Mutating a nanobody against a bacterial glyoxalase

The target was a glyoxalase from a Candidatus Rokubacteria bacterium, possibly a single domain of the full protein. Its site was a patch of helix surface and adjoining loops, with small and hydrophobic residues lying among charged ones. The binder was a nanobody of 113 residues, numbered here sequentially along the chain, as is the target.

Target sequence: MASTSPFHLAFTVRDIGETRAFFGGLLGCAEGFVSDTRVDFDFFGNHLVAHVRRDTAPVAGNIQTDEQRIPLPHFGVILDLAAWETLAERLRGQGTKFLLEPRVRGKGAHEQAVMFLTDPSGNTFEFKGLKDPTPAQLLARR

Starting nanobody: EVQLVESGGGVVQPGGSLRLSCVASRIIVSSVPMAWYRQTPGNQRDWLATIFNDGRIVYADSVKGRFTVSRDNAKNTVYLQMNSLRPEDTALYYCRDFNGNYWGQGTLVTVSS

The predicted pose of the binder on its target:
Amino acid sequence: MASTSPFHLAFTVRDIGETRAFFGGLLGCAEGFVSDTRVDFDFFGNHLVAHVRRDTAPVAGNIQTDEQRIPLPHFGVILDLAAWETLAERLRGQGTKFLLEPRVRGKGAHEQAVMFLTDPSGNTFEFKGLKDPTPAQLLARR
Amino acid sequence: EVQLVESGGGVVQPGGSLRLSCVASRIIVSSVPMAWYRQTPGNQRDWLATIFNDGRIVYADSVKGRFTVSRDNAKNTVYLQMNSLRPEDTALYYCRDFNGNYWGQGTLVTVSS
Repeated sequence: MASTSPFHLAFTVRDIGETRAFFGGLLGCAEGFVSDTRVDFDFFGNHLVAHVRRDTAPVAGNIQTDEQRIPLPHFGVILDLAAWETLAERLRGQGTKFLLEPRVRGKGAHEQAVMFLTDPSGNTFEFKGLKDPTPAQLLARR
Repeated sequence: EVQLVESGGGVVQPGGSLRLSCVASRIIVSSVPMAWYRQTPGNQRDWLATIFNDGRIVYADSVKGRFTVSRDNAKNTVYLQMNSLRPEDTALYYCRDFNGNYWGQGTLVTVSS
């Protein structure tokens, strides 16, 4: 069985502890290496590394979507629908304040579930839910 | 609008204890993650601990074992029990709705001999 290559993202945060509370505590991500200045996460099968910069601030860029302006860059994962629904229920149960609340957009075969969160340091994360989210299907005609 | 009022700060000697309170209105402390932060002049606020609405608590390494968070839902109040206080714990202490932008006014803790 061929393995997929995990995505790797390094990004800045203002505090390691609150970042662990967000990704580990709220999102349920398993941790890897942890120090005063760095924490690694298993982010839905991908490798995220948060590095401390105390002056980390929200990004200024954005893009208009159908619903609202969304910060750029943003990062995230595409999950199958069941996993996305489980995550959305967990986050709602924790009283999460979403940047874009869990919803389904598009019609018929183009339906996708979506939600956006902001971490405590102002980084924006998108969680998209699709049936059979394979790279080939993501690149297929829209 | 949400209000958070911290109290219980004061002057204490090293090794002493204080209990801080955060009384909330127009938000239910058991329905959102609540957090404690502290700040020294000229610095950003430092995260100390978060209590999640399911009761799980995570602590900053710098206070783990010395500070304890608890919650009284009937009083809509979150507490920070601070033991074995050190001079470096001197700061203005805030509570916060962890996922939101609601902060209290802060309560001052001074640890000095």

All structures and outcomes were computed rather than measured, with each mutation's effect inferred from how a structure prediction model rated the interface.

In the starting complex, the nanobody's CDR2 loop lay against target A21, G25, L26, G93 and Q94, and its CDR3 loop against E18, A21, L26, T96 and P120. The framework also took part, with Y37 hydrogen bonding to target E18, W47 resting on the same helix, and Q44 and D46 engaging target R54. Each design made one mutation in the current lead, the best sequence up to that point, and was compared with it.

The first design carried G100E in CDR3, where the glycine had only grazed target K97. It was predicted to bind more tightly than the starting nanobody and became the current lead. The glutamate formed a salt bridge with K97, while binder F52 exchanged its contact with target A21 for one with Q94. Glycine has no side chain to offer a nearby lysine, so the new pairing of opposite charges was the likely source of the gain.

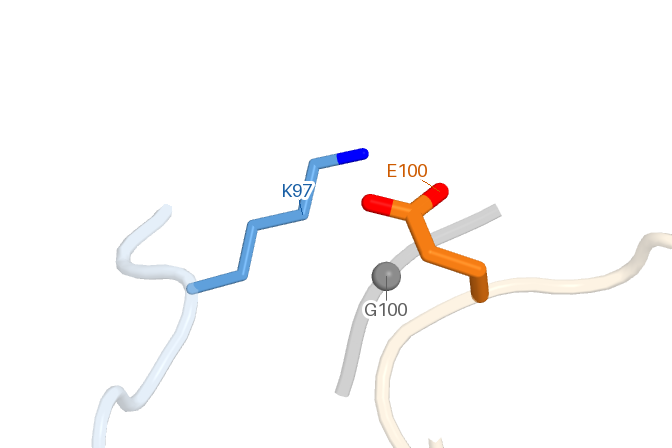
G100E beside target K97, with the old side chain in gray, the new one in orange and target residues in blue. Throughout, dashed lines are the polar contacts of just the one model drawn; the discussion ignores those that don't recur across predictions.

Next door in CDR3, N101W replaced an asparagine that had been in faint contact with target R14. By the model, this design was much less likely to bind. The nanobody could no longer be placed with confidence, which left no reliable contacts to inspect. The large indole ring may have crowded the edge of the interface or disturbed the loop.

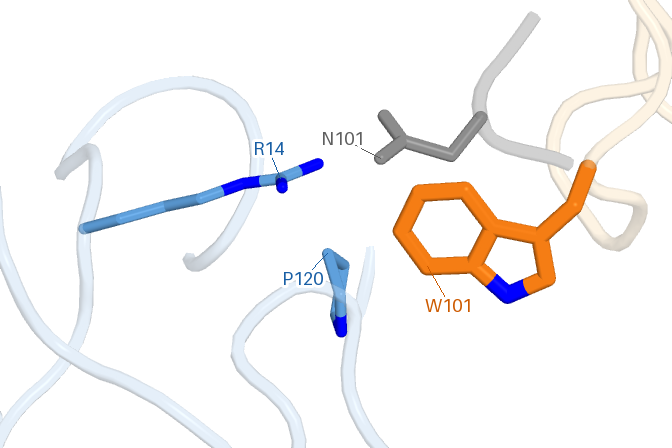
N101W with target R14 and P120.

In CDR1, S31E put an acidic side chain in place of a serine that brushed target Q94 and G95. The design underperformed badly in silico, and its position on the target was uncertain. Perhaps the length or charge of glutamate suited this spot poorly, but no trustworthy structure was available to distinguish the two.

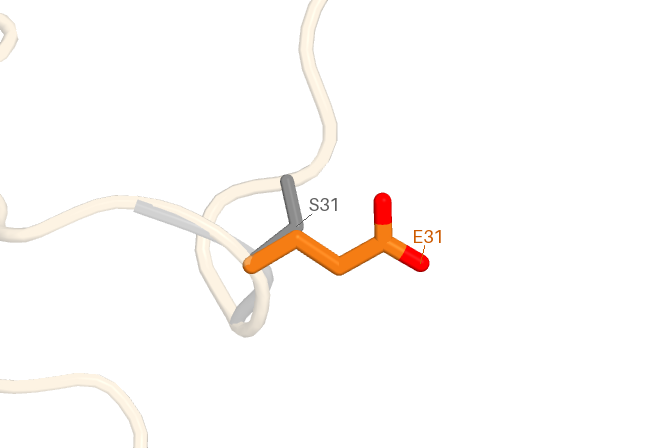
S31E laid onto the earlier design's pose, with no target residue near enough to be drawn.

The CDR2 mutation V58F enlarged a valine that had rested on target A21. Predicted binding was much tighter, and this design took over as the current lead. The phenylalanine spread across target R20, A21 and G25, and binder R56 also settled against G25, although framework W47 lost its contact with A21. Alanine and glycine leave a low, open stretch on a helix surface, and a flat aromatic ring probably covered it more fully than the short valine could.

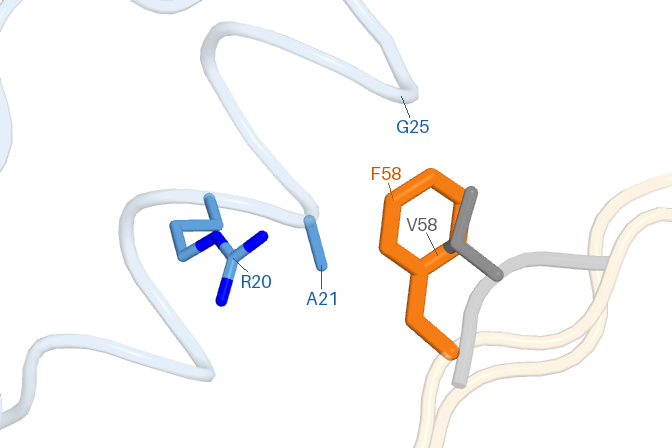
V58F with target R20, A21 and G25.

Also in CDR2, T50M lengthened a threonine that had scarcely reached target A21. This design was less likely to bind, by the model. The methionine did pack against A21, and other contacts appeared, but binder F98 lost its hold on that alanine and binder R56 left G25. The longer side chain may have competed for a surface already well covered, so that adding a contact displaced useful ones.

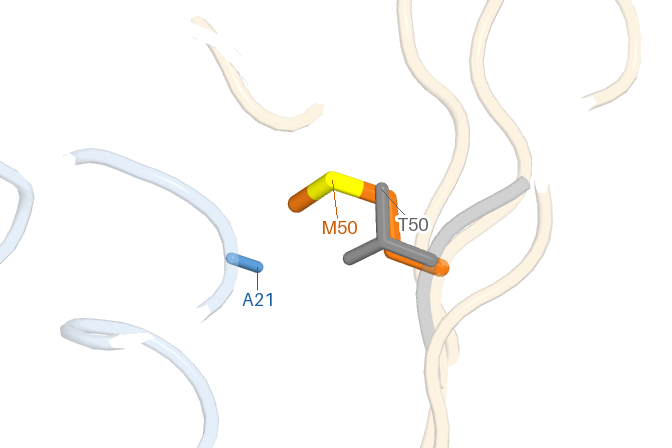
T50M with target A21.

The mutation D54S changed a CDR2 aspartate that had no consistent partner on the target. The model predicted far weaker binding. The nanobody adopted a different pose, in which the serine lightly touched target E85. No lost contact of the aspartate accounted for this, though it may have helped to shape the loop or steer the nanobody by its charge.

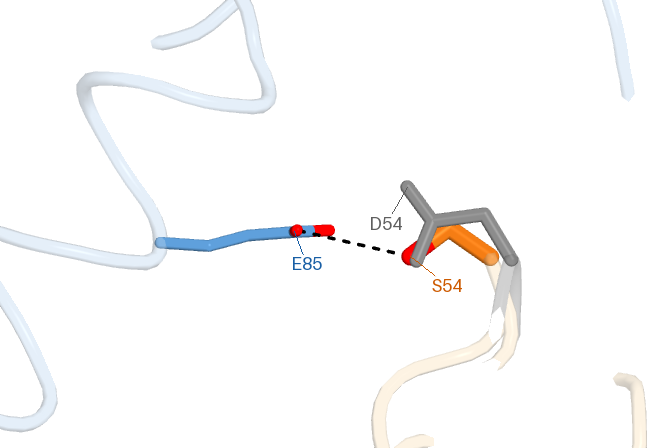
D54S with target E85, shown with the earlier binder superimposed.

With V32G, CDR1 lost the side chain of a valine that had lain at the fringe of target Q94 and G95. The design fell far behind the current lead in silico. The glycine made the same marginal contacts, but binder F98 came away from target P120 and binder R56 from G25. These remote changes suggested that the valine supported the nanobody's own structure, which a flexible glycine would do poorly.

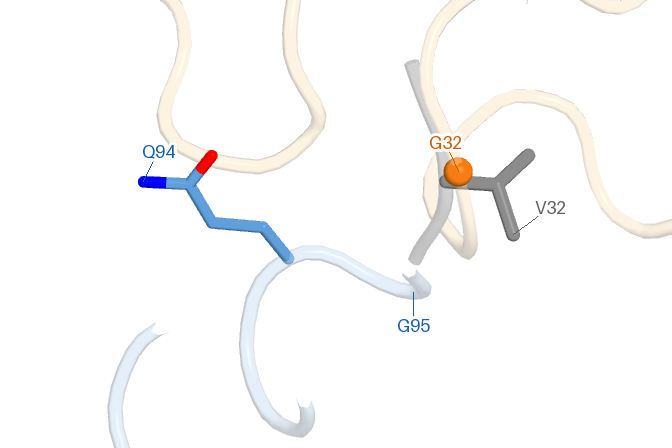
V32G with target Q94 and G95.

In CDR3, F98W exchanged one aromatic residue for another at a position that packed against target E18, A21, F22 and P120. The resulting nanobody outperformed the current lead in silico and replaced it. Tryptophan kept all of that packing and added a hydrogen bond to E18. Its ring carries an NH donor that phenylalanine lacks, which probably suited a hydrophobic patch bordered by a carboxylate. Elsewhere, binder D54 gained a hydrogen bond to target Q94, and binder R96 was no longer close to the like charge of target R14. Either change may have contributed.

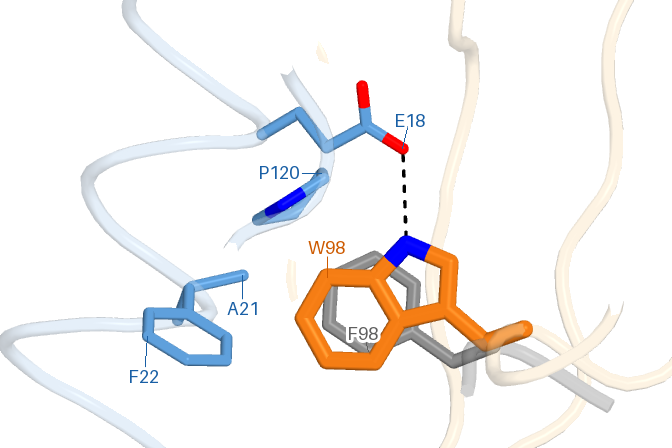
F98W with target E18, A21, F22 and P120.

Position 31 of CDR1 was revisited with S31T, the serine still only skimming target Q94 and G95. Predicted binding was essentially unchanged, and the current lead kept its serine. Threonine touched the same residues just as lightly. Taken with the glutamate result, this suggested that a small, neutral side chain was acceptable here but contributed little directly.

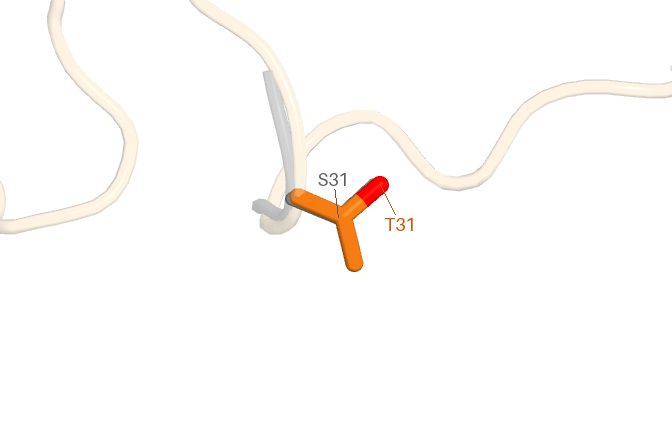
S31T, with no target residue near enough to be drawn.

The mutation F52W enlarged the CDR2 phenylalanine that sat on target G25 and L26. By the model, binding became far less likely. The tryptophan retained those contacts and reached A21 as well, but binder W98 lost its hydrogen bond to target E18, while framework Y37 and W47 lost packing against E18 and D15, respectively. The bigger ring probably shifted the nanobody on the helix. A substitution that had helped at position 98 thus did not transfer to a different setting.

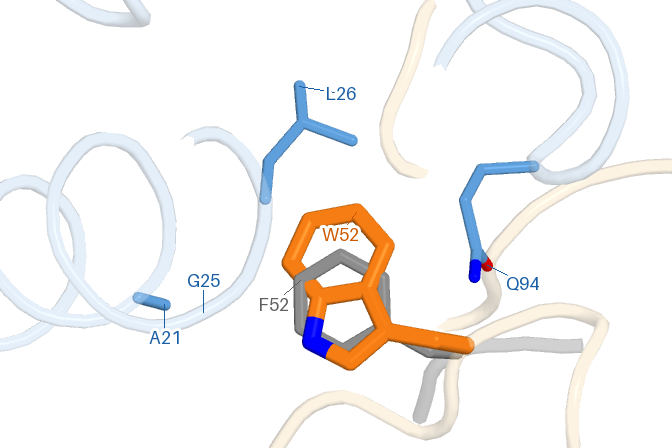
F52W with target A21, G25, L26 and Q94.

At the adjacent CDR2 position, N53F replaced an asparagine that hydrogen bonded to the backbone of target G93 and lay against Q94. This design was predicted to bind more weakly. The phenylalanine packed on both residues but could not make the hydrogen bond. An exposed backbone group is generally better served by a polar partner, and the added packing apparently did not repay its loss.

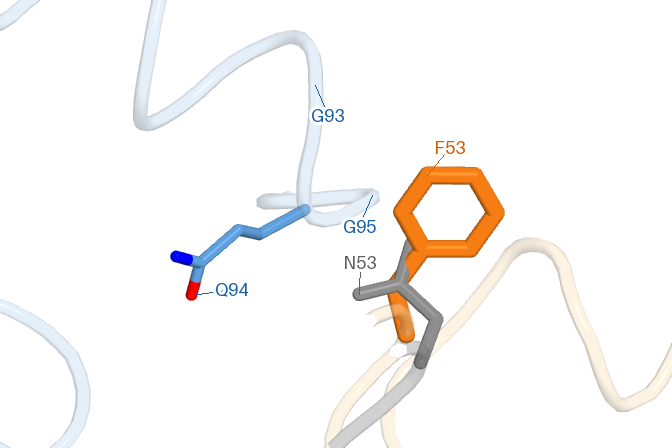
N53F with target G93, Q94 and G95.

The mutation F58Y added a hydroxyl to the CDR2 ring that now covered target A21 and G25. It underperformed the current lead in silico. Tyrosine touched the same residues and nothing else changed, so the contacts did not explain the decline. One possibility was that the hydroxyl gave up contact with water without finding a hydrogen bond in return.

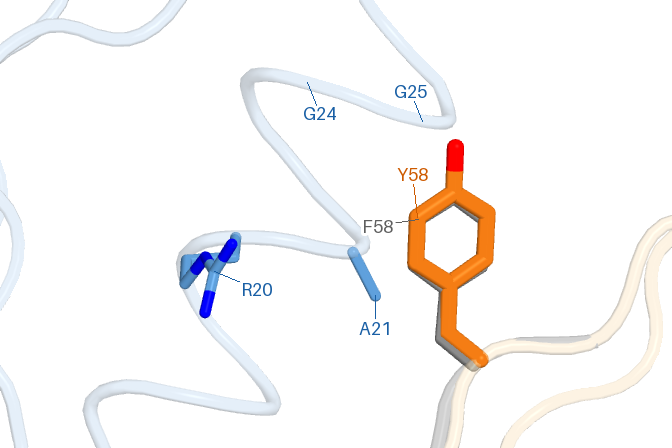
F58Y with target R20, A21, G24 and G25.

In CDR1, P33T replaced a proline that by then made only glancing contact with target Q94 and G95. Much weaker binding was predicted. The threonine remained just within reach of Q94, and far away, framework Q44 lost its hydrogen bond to the backbone of target R54. Proline restricts the backbone, so its value probably lay in holding CDR1 in shape, much as was inferred for the neighboring valine.

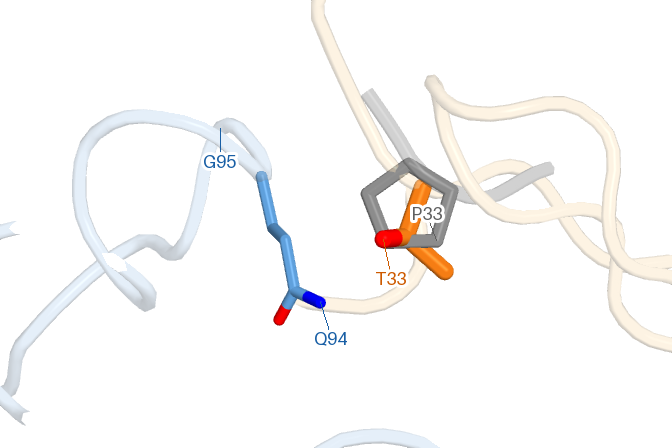
P33T with target Q94 and G95.

The design carrying D54T altered the CDR2 aspartate, which in the current lead hydrogen bonded to target Q94. The model rated it far less likely to bind and gave no dependable placement. Losing the hydrogen bond may have mattered, but serine had also fared badly before that bond appeared. A broader role for the carboxylate, in loop shape or charge balance, would fit both results.

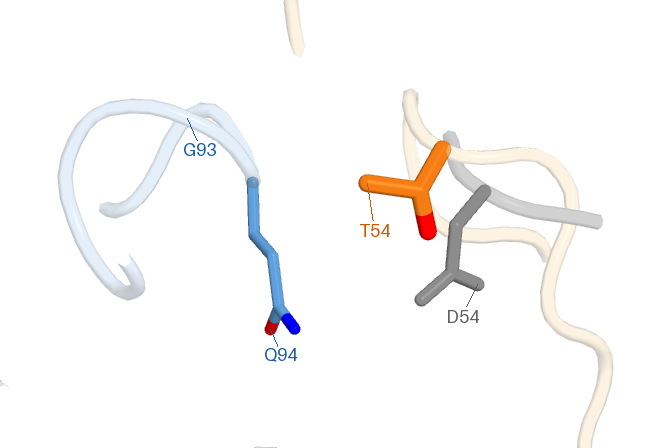
D54T with target G93 and Q94.

The mutation D54R reversed the charge of that same aspartate, the partner of target Q94. Predicted binding was weaker, though the drop was smaller than with threonine. The arginine lay against target G93 and hydrogen bonded to its backbone, while binder F52 and R56 lost their contacts with target G25. The new bond may have offered partial compensation, but none of the substitutes tried could stand in for aspartate.

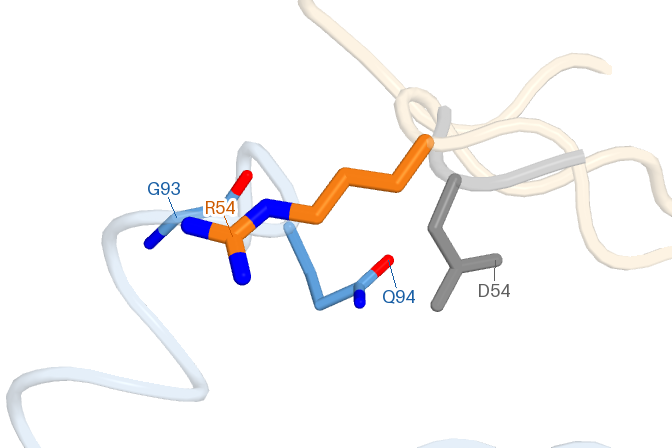
D54R with target G93 and Q94.

In CDR3, N99L replaced an asparagine that hydrogen bonded to the backbone of target G95 and leaned on K97. The design performed about as well as the current lead in silico and was not carried forward. Leucine gave up the hydrogen bond but packed against target F22, K97 and P120. Unlike position 53, this position had hydrophobic side chains within reach, which plausibly made the trade an even one.

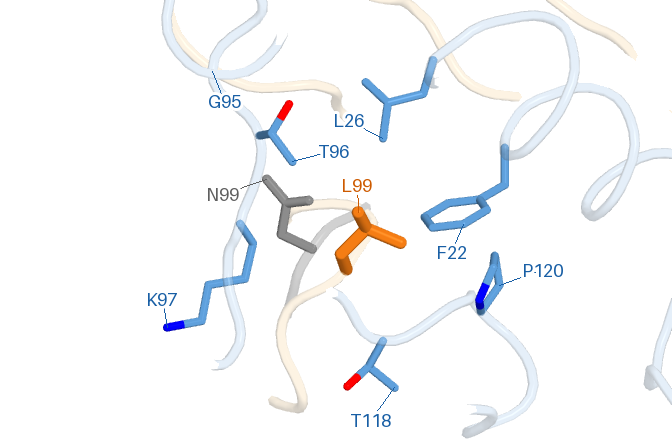
N99L with target F22, L26, G95, T96, K97, T118 and P120.

The mutation F58V restored the original valine in CDR2, removing the ring that lay over target A21 and G25. The nanobody was then predicted to bind more weakly. Valine reached only A21. Framework W47 regained its contact with that alanine and binder N99 hydrogen bonded to the backbone of target K97, but these evidently did not compensate. The reversal supported the idea that covering the helix as far as G25 was useful, even with W98 present.

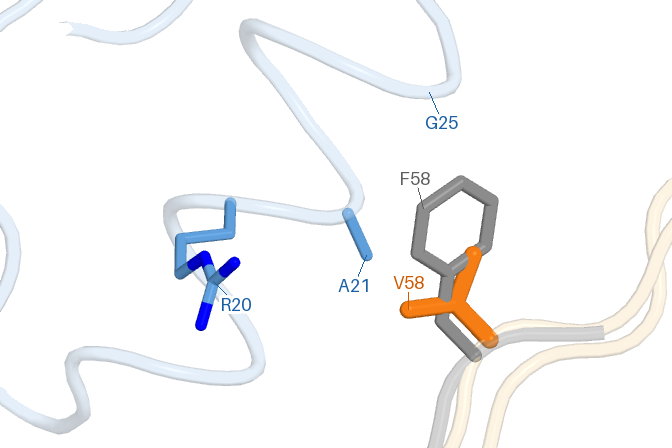
F58V with target R20, A21 and G25.

The best design overall combined G100E, V58F and F98W. It was predicted to bind much more tightly than the starting nanobody, and its interface was modelled with confidence.

Final nanobody: EVQLVESGGGVVQPGGSLRLSCVASRIIVSSVPMAWYRQTPGNQRDWLATIFNDGRIFYADSVKGRFTVSRDNAKNTVYLQMNSLRPEDTALYYCRDWNENYWGQGTLVTVSS

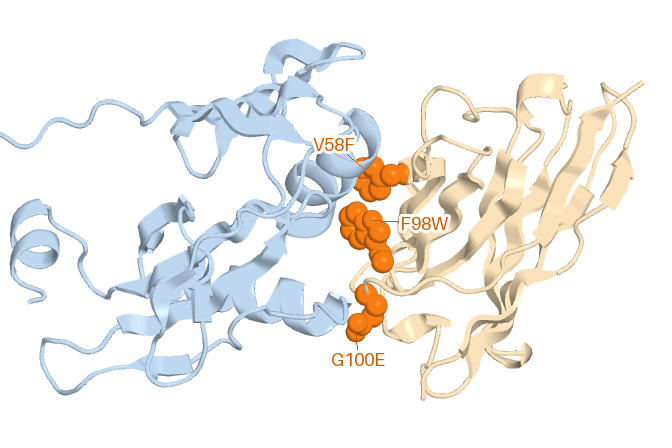
The whole final complex, with the target in pale blue, the binder in pale orange and the side chains that differ from the start as orange spheres.

For this target, the predictions favored closely fitted aromatic residues surrounded by specific polar partners. Phenylalanines at binder positions 52 and 58 covered target A21, G25 and L26, and tryptophan at 98 combined packing on F22 and P120 with a hydrogen bond to E18. Around them, the model preferred glutamate at 100 for target K97, asparagine at 53 for the G93 backbone, and aspartate at 54 beside Q94. Position 99 accepted either asparagine or leucine, and position 31 either serine or threonine. Framework Y37, Q44, D46 and W47 completed the interface at target E18 and R54, though they were never varied.

The predictions argued against extra bulk at binder positions 50, 52 and 101, glutamate at 31, and either valine or tyrosine at 58. They also favored keeping V32 and P33, which hardly touched the target but appeared to support the binder's shape.